Target, an RCK N-terminal domain-containing protein from an Actinomycetes bacterium (possibly a single domain): MSVLLVRPSKQIGSAVIGLLTSQGDTVRVIDADASLAARWKELGAYVAVGSEADADLVERAAQDVRTIVLFEDAQTSIGAVLEGAEMAGVERLVVCAPKPADHVLTRMRASQMDHVVLKVGSGLWGRARRVSGTAAAIDAADDLGGHPRLELDLEDATDRRSLGLQR

Starting binder, an 80-residue minibinder: RRDYEEFLEELERLYEEFKRTGDFEKFKQDLLDYVKRNGVPFRLIVDFFWDYAEDGEDSDDFYDLLYELLLYYFRRRRRR

In silico complex, binder last:
Amino acid sequence: MSVLLVRPSKQIGSAVIGLLTSQGDTVRVIDADASLAARWKELGAYVAVGSEADADLVERAAQDVRTIVLFEDAQTSIGAVLEGAEMAGVERLVVCAPKPADHVLTRMRASQMDHVVLKVGSGLWGRARRVSGTAAAIDAADDLGGHPRLELDLEDATDRRSLGLQR
Amino acid sequence: RRDYEEFLEELERLYEEFKRTGDFEKFKQDLLDYVKRNGVPFRLIVDFFWDYAEDGEDSDDFYDLLYELLLYYFRRRRRR
Repeated sequence: MSVLLVRPSKQIGSAVIGLLTSQGDTVRVIDADASLAARWKELGAYVAVGSEADADLVERAAQDVRTIVLFEDAQTSIGAVLEGAEMAGVERLVVCAPKPADHVLTRMRASQMDHVVLKVGSGLWGRARRVSGTAAAIDAADDLGGHPRLELDLEDATDRRSLGLQR
Repeated sequence: RRDYEEFLEELERLYEEFKRTGDFEKFKQDLLDYVKRNGVPFRLIVDFFWDYAEDGEDSDDFYDLLYELLLYYFRRRRRR
């Protein structure tokens, strides 16, 4: 089973790829930016170069995918991503953004899909802590049992504990 | 196999030296050398930075370290 990252951010996406591949998972990426696509390939991901607004592309990239992680830049495409995910039989959607968009939250609450929305901190965390902690949270959200339907703030210690993070 | 506690102790020592000297390049090279020699799992490095990195640090150098580590781990896996 694989994890699909949609428009991963440069730093957090790199760390997530590292965590997942070190655990033996296959990582797939959708990214329309050719230079970022080359970077993801160098790190060991399988990359579909194209637009996440294309639900058929999302469906093809999501074959045998257990979890899709939607990053900030892909939020406007939530409809196509959900459509492609449903067609492919994906179990879970993780949203990772500094400001999860209201329309994304509305769609996730209305959807039958299991989901975890992660609000990335914009507080005083340094870059190393923010990148590492966010990557660990994405990994934890992917690893959650049951049928989560969560909206979490990573700067909130109670929310981090609900993910099972060691902090 | 190395004990993860031993790794965390060494990484903390290297990080405290960096805090004292401000020499990130030395910290980076010492960490890379230690990881390569001991086969440290990438997860432990992520856990260390999540647990021990100081708030307010904002160094572009961290990304360079992260990227070099990831290339090392990916290439090592392909060679096996």

The site comprised helical target residues around Q11–L19 and R39–L43, the loop and helix spanning W125–D139, and the C-terminal R167. The binder faced it with helices 3 and 4 and the loop between them. All structures and changes in binding were computed with a model, and none was measured. Each design was compared with the parent sequence, meaning the best one found up to that point.

The first design was R43E+Y63S+L66I. Binder R43 had packed against target L19 and formed a salt bridge with D139, while binder Y63 and L66 had rested on target Q11 and A15, respectively. The upshot was a large deterioration in predicted binding. No reliable pose emerged. Placing a carboxylate near target D139 and removing the aromatic ring at position 63 were both plausible causes, but their effects could not be separated.

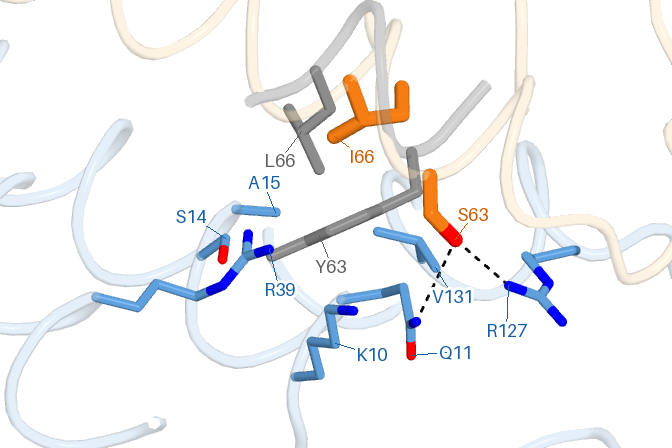
Y63S and L66I near target Q11, S14, A15 and R127, with old side chains in gray, new ones in orange and target residues in blue. Each close-up shows one of several predicted models, with close polar atoms joined by dashes; some don't hold up in repeat predictions, and the text doesn't count them.

In V46S+A53F, binder V46 had packed against target L19 and S132, and the loop residue A53 had only grazed target A128 and R129. Compared with the parent sequence, the pair was predicted to reduce affinity sharply. The binder could not be placed with confidence. Serine may have been too small and polar to cover target L19, or phenylalanine too bulky for the loop.

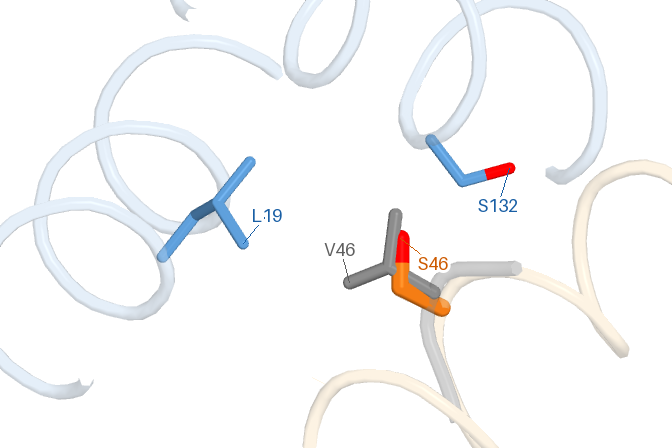
V46S beside target L19 and S132.

W50Q replaced a helix 3 tryptophan that had lain against target W125, R129, S132, G133, R160 and R167, with backbone hydrogen bonds to R129 and R167. This design gave a predicted loss of affinity. Its pose was uncertain, so no new contacts were available to explain the result or to show whether the departing ring or the incoming amide was responsible.

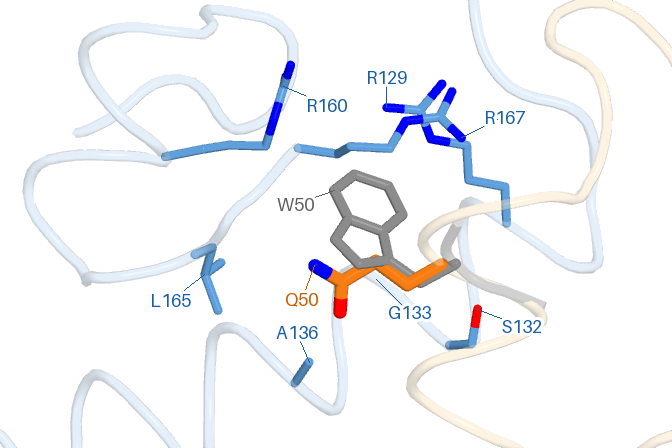
W50Q among target R129, S132, G133, R160 and R167.

D58Y+F62I altered binder D58, which had formed a salt bridge with target R127, and binder F62, which had packed on target A128 and V131. Modelled binding deteriorated greatly. Again the complex had no dependable pose. Losing a charge pair and shrinking a nearby hydrophobic side chain may each have contributed.

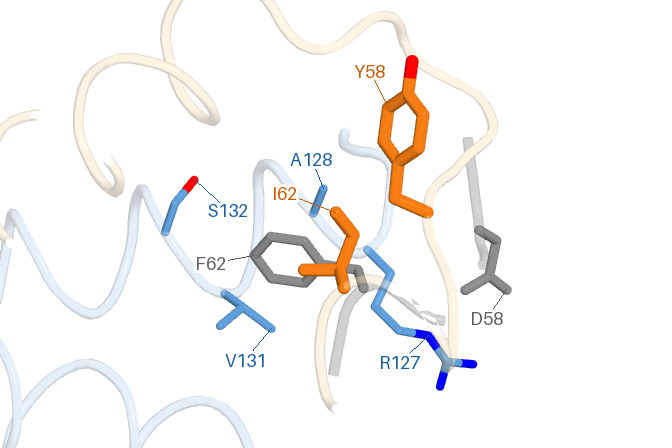
D58Y and F62I near target R127, A128, V131 and S132.

A53V+Y67E changed the lightly engaged binder A53 together with Y67, which had packed on target R39 and L43 and hydrogen-bonded to E42. Relative to the parent sequence, it was predicted to enhance affinity, and both mutations were carried forward. Binder E67 formed a salt bridge with target R39, and V53 made a backbone hydrogen bond with target R167. A carboxylate is a natural partner for arginine, although the benefit could have come from either position.

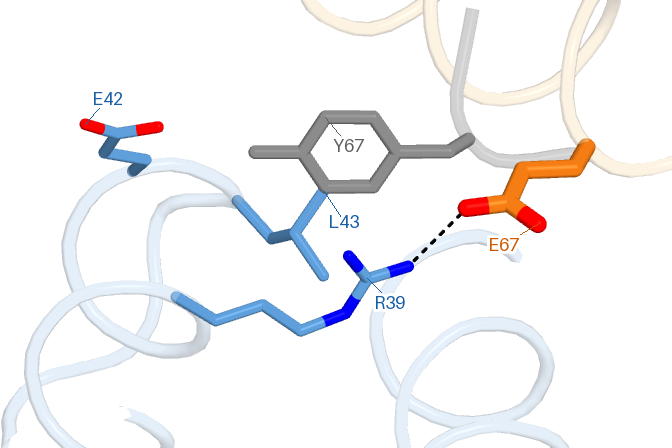
Y67E beside target R39, E42 and L43.

F74V shortened a helix 4 side chain that had contacted target E42, L43 and G44. The design yielded a predicted gain in affinity and became the parent sequence. Binder V74 retained the packing on target L43, and binder R78 gained a hydrogen bond to the backbone of target E42. The smaller hydrophobic residue may have let this end of the helix settle more favorably against the target.

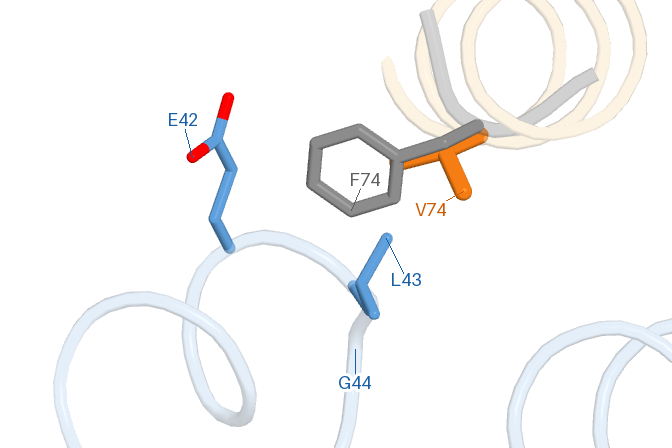
F74V beside target E42, L43 and G44.

In F7Q+V46I+W50A, binder F7 on helix 1 had made no persistent target contact, V46 had packed on target L19 and S132, and W50 had spread across target W125, R129, S132, G133, R160 and R167. The net result was improved predicted binding, and all three mutations were retained. Binder Q7 stayed out of the interface, I46 kept the partners of the valine, and A50 packed on target S132 with backbone hydrogen bonds to S132 and R167. Isoleucine may have covered target L19 more fully, and alanine may have allowed a close backbone approach, but no mutation was isolated. The tryptophan was dispensable in this background, so lost bulk was an incomplete explanation for W50Q.

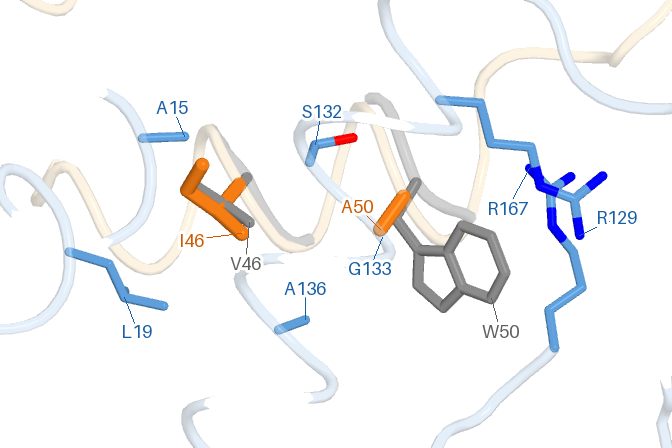
V46I and W50A near target L19, R129, S132, G133 and R167.

The next design was Y63R+R78Y. Binder Y63 by now packed on target Q11, R127, A128 and V131, whereas R78 only brushed target E42. Against the parent sequence, affinity was predicted to fall steeply. Binder R63 still reached target Q11 and R127 but lost A128 and V131, and it brought its positive charge close to that of R127. Binder Y78 had no stable contact, while L66 picked up target V131. Poorer packing at position 63, compounded by repulsion, seemed the likelier cause.

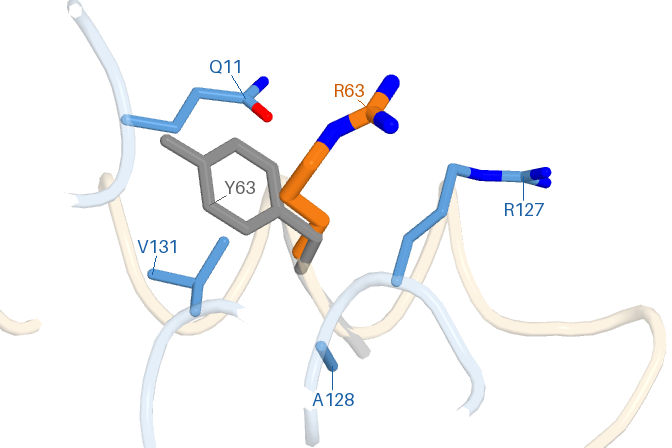
Y63R among target Q11, R127, A128 and V131.

L71R changed a helix 4 residue that had touched target E42 in the starting complex but no longer made a consistent contact. Predicted affinity was on a par with that of the parent sequence, which was kept. The arginine also found no lasting partner, as would be expected for a position outside the interface.

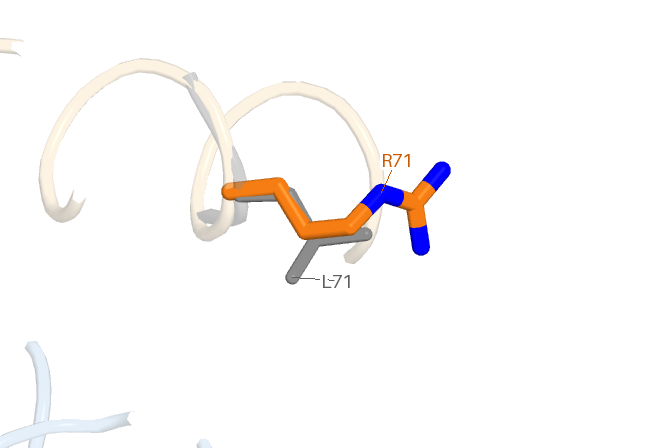
L71R, with no target residue near enough to be drawn.

A50L+V53L enlarged binder A50, which had packed on target S132 and made backbone hydrogen bonds with S132 and R167, and binder V53, which had a backbone hydrogen bond with target R167. Modelled binding held steady, and the pair was not adopted. Binder L50 packed on target W125 and G133, L53 packed on target A128 and R129, and both made backbone hydrogen bonds with R129. Binder D55 and D58 gained contacts along the adjoining target loop, while S59 lost its hydrogen bond to the backbone of target R127. The region appeared to exchange one set of interactions for another of similar value.

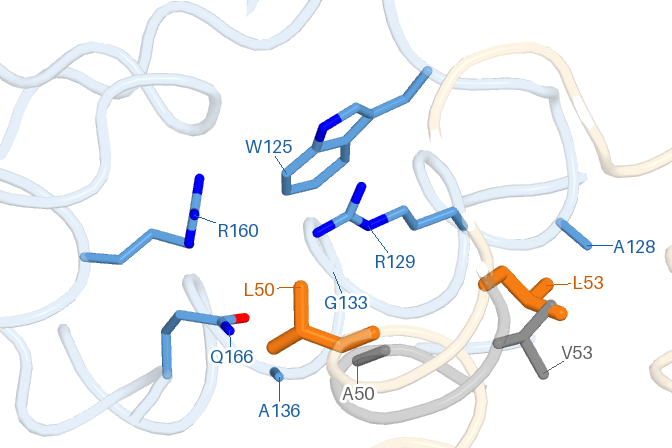
A50L and V53L near target W125, A128, R129 and G133.

In D51F+D55A+Y63E, binder D51 had packed on target Q166 with a backbone hydrogen bond to R167, and D55 had skimmed target W125, G126 and R129. Binder Y63 had lain against target Q11, R127, A128 and V131. The design was predicted to bind much more weakly than the parent sequence. Binder F51 packed on target L165 and R167, and A55 packed on target W125 and made a main-chain hydrogen bond with G126. Binder E63 formed a salt bridge with target R127 but lost Q11 and V131, and the hydrogen bond from binder S59 disappeared. The new contacts may not have compensated for the missing tyrosine ring, though the other mutations could have shared the blame.

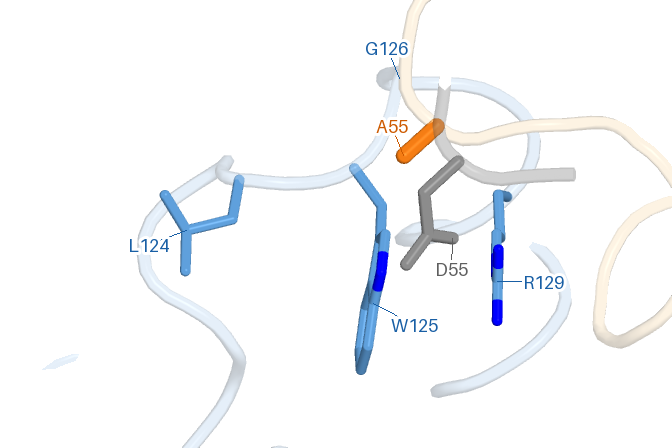
D55A beside target L124, W125, G126 and R129.

S59E replaced a helix 4 serine that had hydrogen-bonded to the backbone of target R127. Predicted affinity was essentially unchanged, and the parent sequence stood. Binder E59 kept that hydrogen bond and added packing on target G126, suggesting that either polar side chain could serve here.

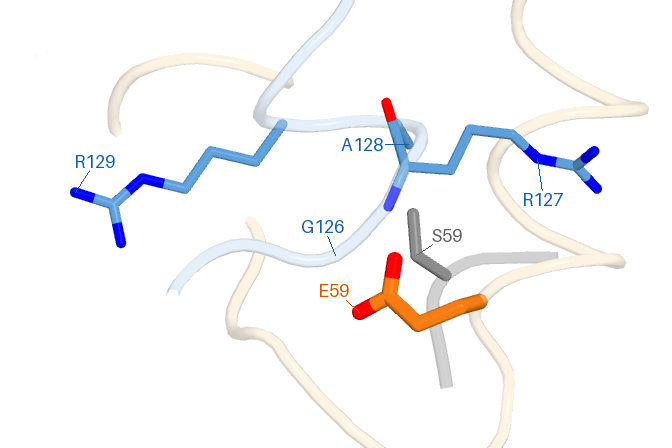
S59E beside target G126, R127, A128 and R129.

R1S+S59E+L70A combined the same mutation with changes at binder R1, which had no regular target contact, and L70, which had packed on target S14 and L43. The outcome was much poorer predicted binding. Binder S1 remained free and E59 kept its hydrogen bond, but A70 scarcely reached the leucine's partners. Binder Y63 lost target A128, and R77 lost a hydrogen bond to the backbone of target L43, despite new packing by binder D51, L66 and L71. Because S59E alone was neutral and position 1 made no contact, the truncation of L70 was the probable cause.

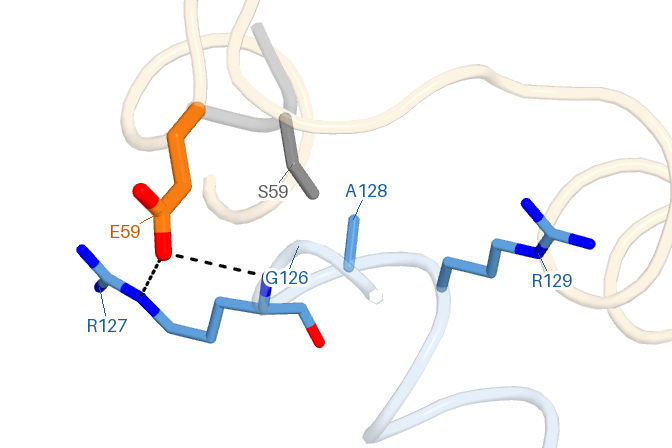
S59E, from R1S+S59E+L70A, near target G126, R127, A128 and R129.

In Y52F+D55P+Y63E, binder Y52 had been in marginal contact with target R167, and D55 with target W125, G126 and R129. Binder Y63 had packed on target Q11, R127, A128 and V131. Compared with the parent sequence, these mutations were predicted to reduce affinity substantially. Binder F52 and P55 remained peripheral, and S59 lost its hydrogen bond. Binder E63 hydrogen-bonded to target Q11 and formed a salt bridge with R127, but no longer packed on A128 or V131. Proline may have constrained the loop, yet the recurring losses with arginine and glutamate at position 63 pointed to the value of the ring.

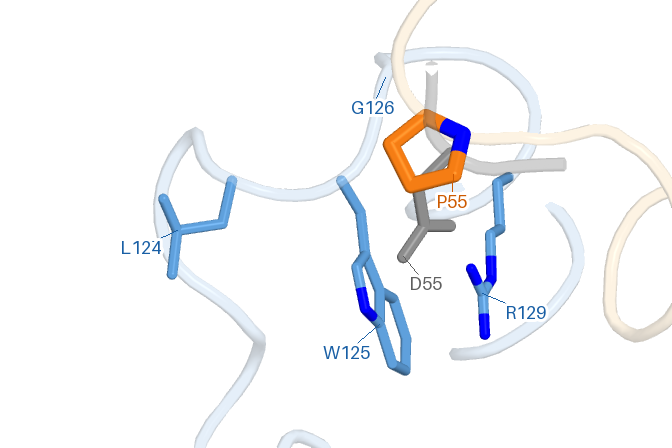
D55P beside target L124, W125, G126 and R129.

D47L altered a helix 3 residue with no sustained target contact. The design roughly matched the parent sequence in predicted affinity and was not carried forward. Binder L47 only grazed target A136, probably burying too little surface to matter.

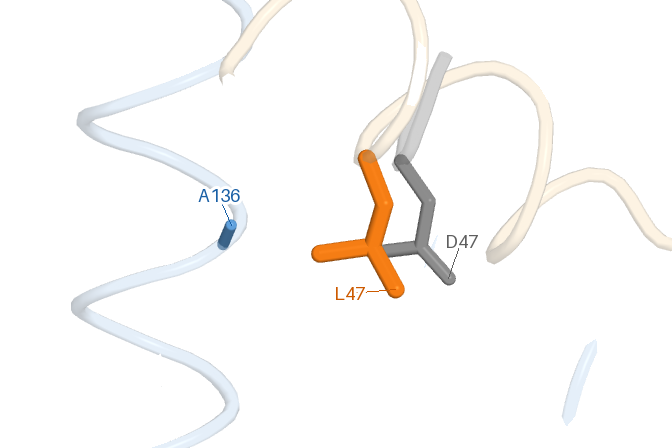
D47L near target A136.

F49E+Y52D replaced binder F49, which had packed on target A128, and Y52, which had lightly touched target R167. Predicted binding worsened markedly. No trustworthy pose was obtained. Although target arginines lay nearby, a carboxylate would be a poor match for the methyl group of A128, and removing both aromatic rings may also have destabilized the binder.

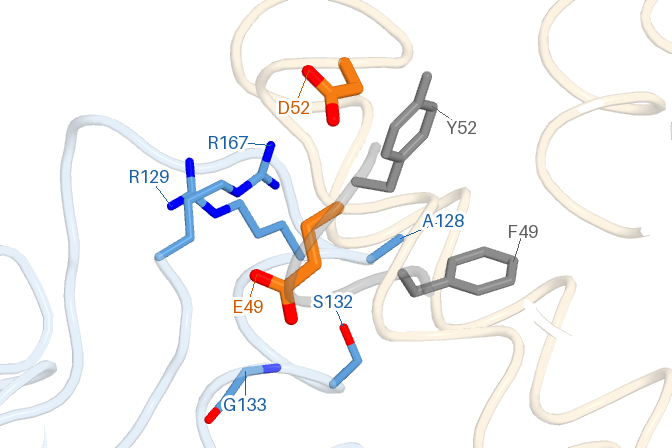
F49E and Y52D, overlaid on the parent sequence's pose, near target A128, R129, S132 and R167.

The best design overall carried F7Q+V46I+W50A+A53V+Y67E+F74V. It had a confidently modelled interface and was predicted to bind far better than the starting binder.

Final sequence: RRDYEEQLEELERLYEEFKRTGDFEKFKQDLLDYVKRNGVPFRLIIDFFADYVEDGEDSDDFYDLLEELLLYYVRRRRRR

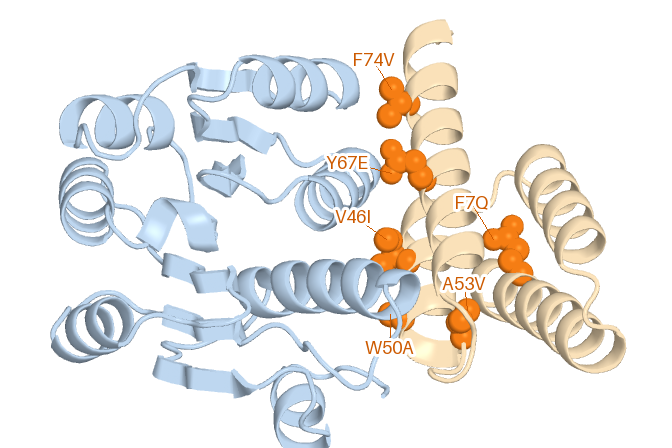
The final complex, with the target in pale blue, the binder in pale orange and the side chains that differ from the start as orange spheres.

Overall, the predictions favored hydrophobic packing supported by well-placed charge pairs. On binder helix 3, F42 and I46 covered target L19, and F49 met target A128. On helix 4, the preferred residues were tyrosine at 63 against target Q11, R127, A128 and V131, leucine at 70 against target S14 and L43, and a compact valine at 74 against target L43. Binder R43, D60 and E67 paired with target D139, R127 and R39, respectively. Binder positions 50 and 53 accommodated alanine and valine or a pair of leucines, position 59 accepted serine or glutamate, and positions 47 and 71 tolerated the mutations tried.

The predictions disfavored glutamine at binder position 50 in the starting background. They also disfavored designs that replaced Y63, shortened L70, put polar residues at 46 or 49, reversed the charge at 43, or changed D58 and F62 together, although each of these was tested only in combination. In particular, designs that traded the packing of binder Y63 for a salt bridge to target R127 were predicted to bind much more weakly.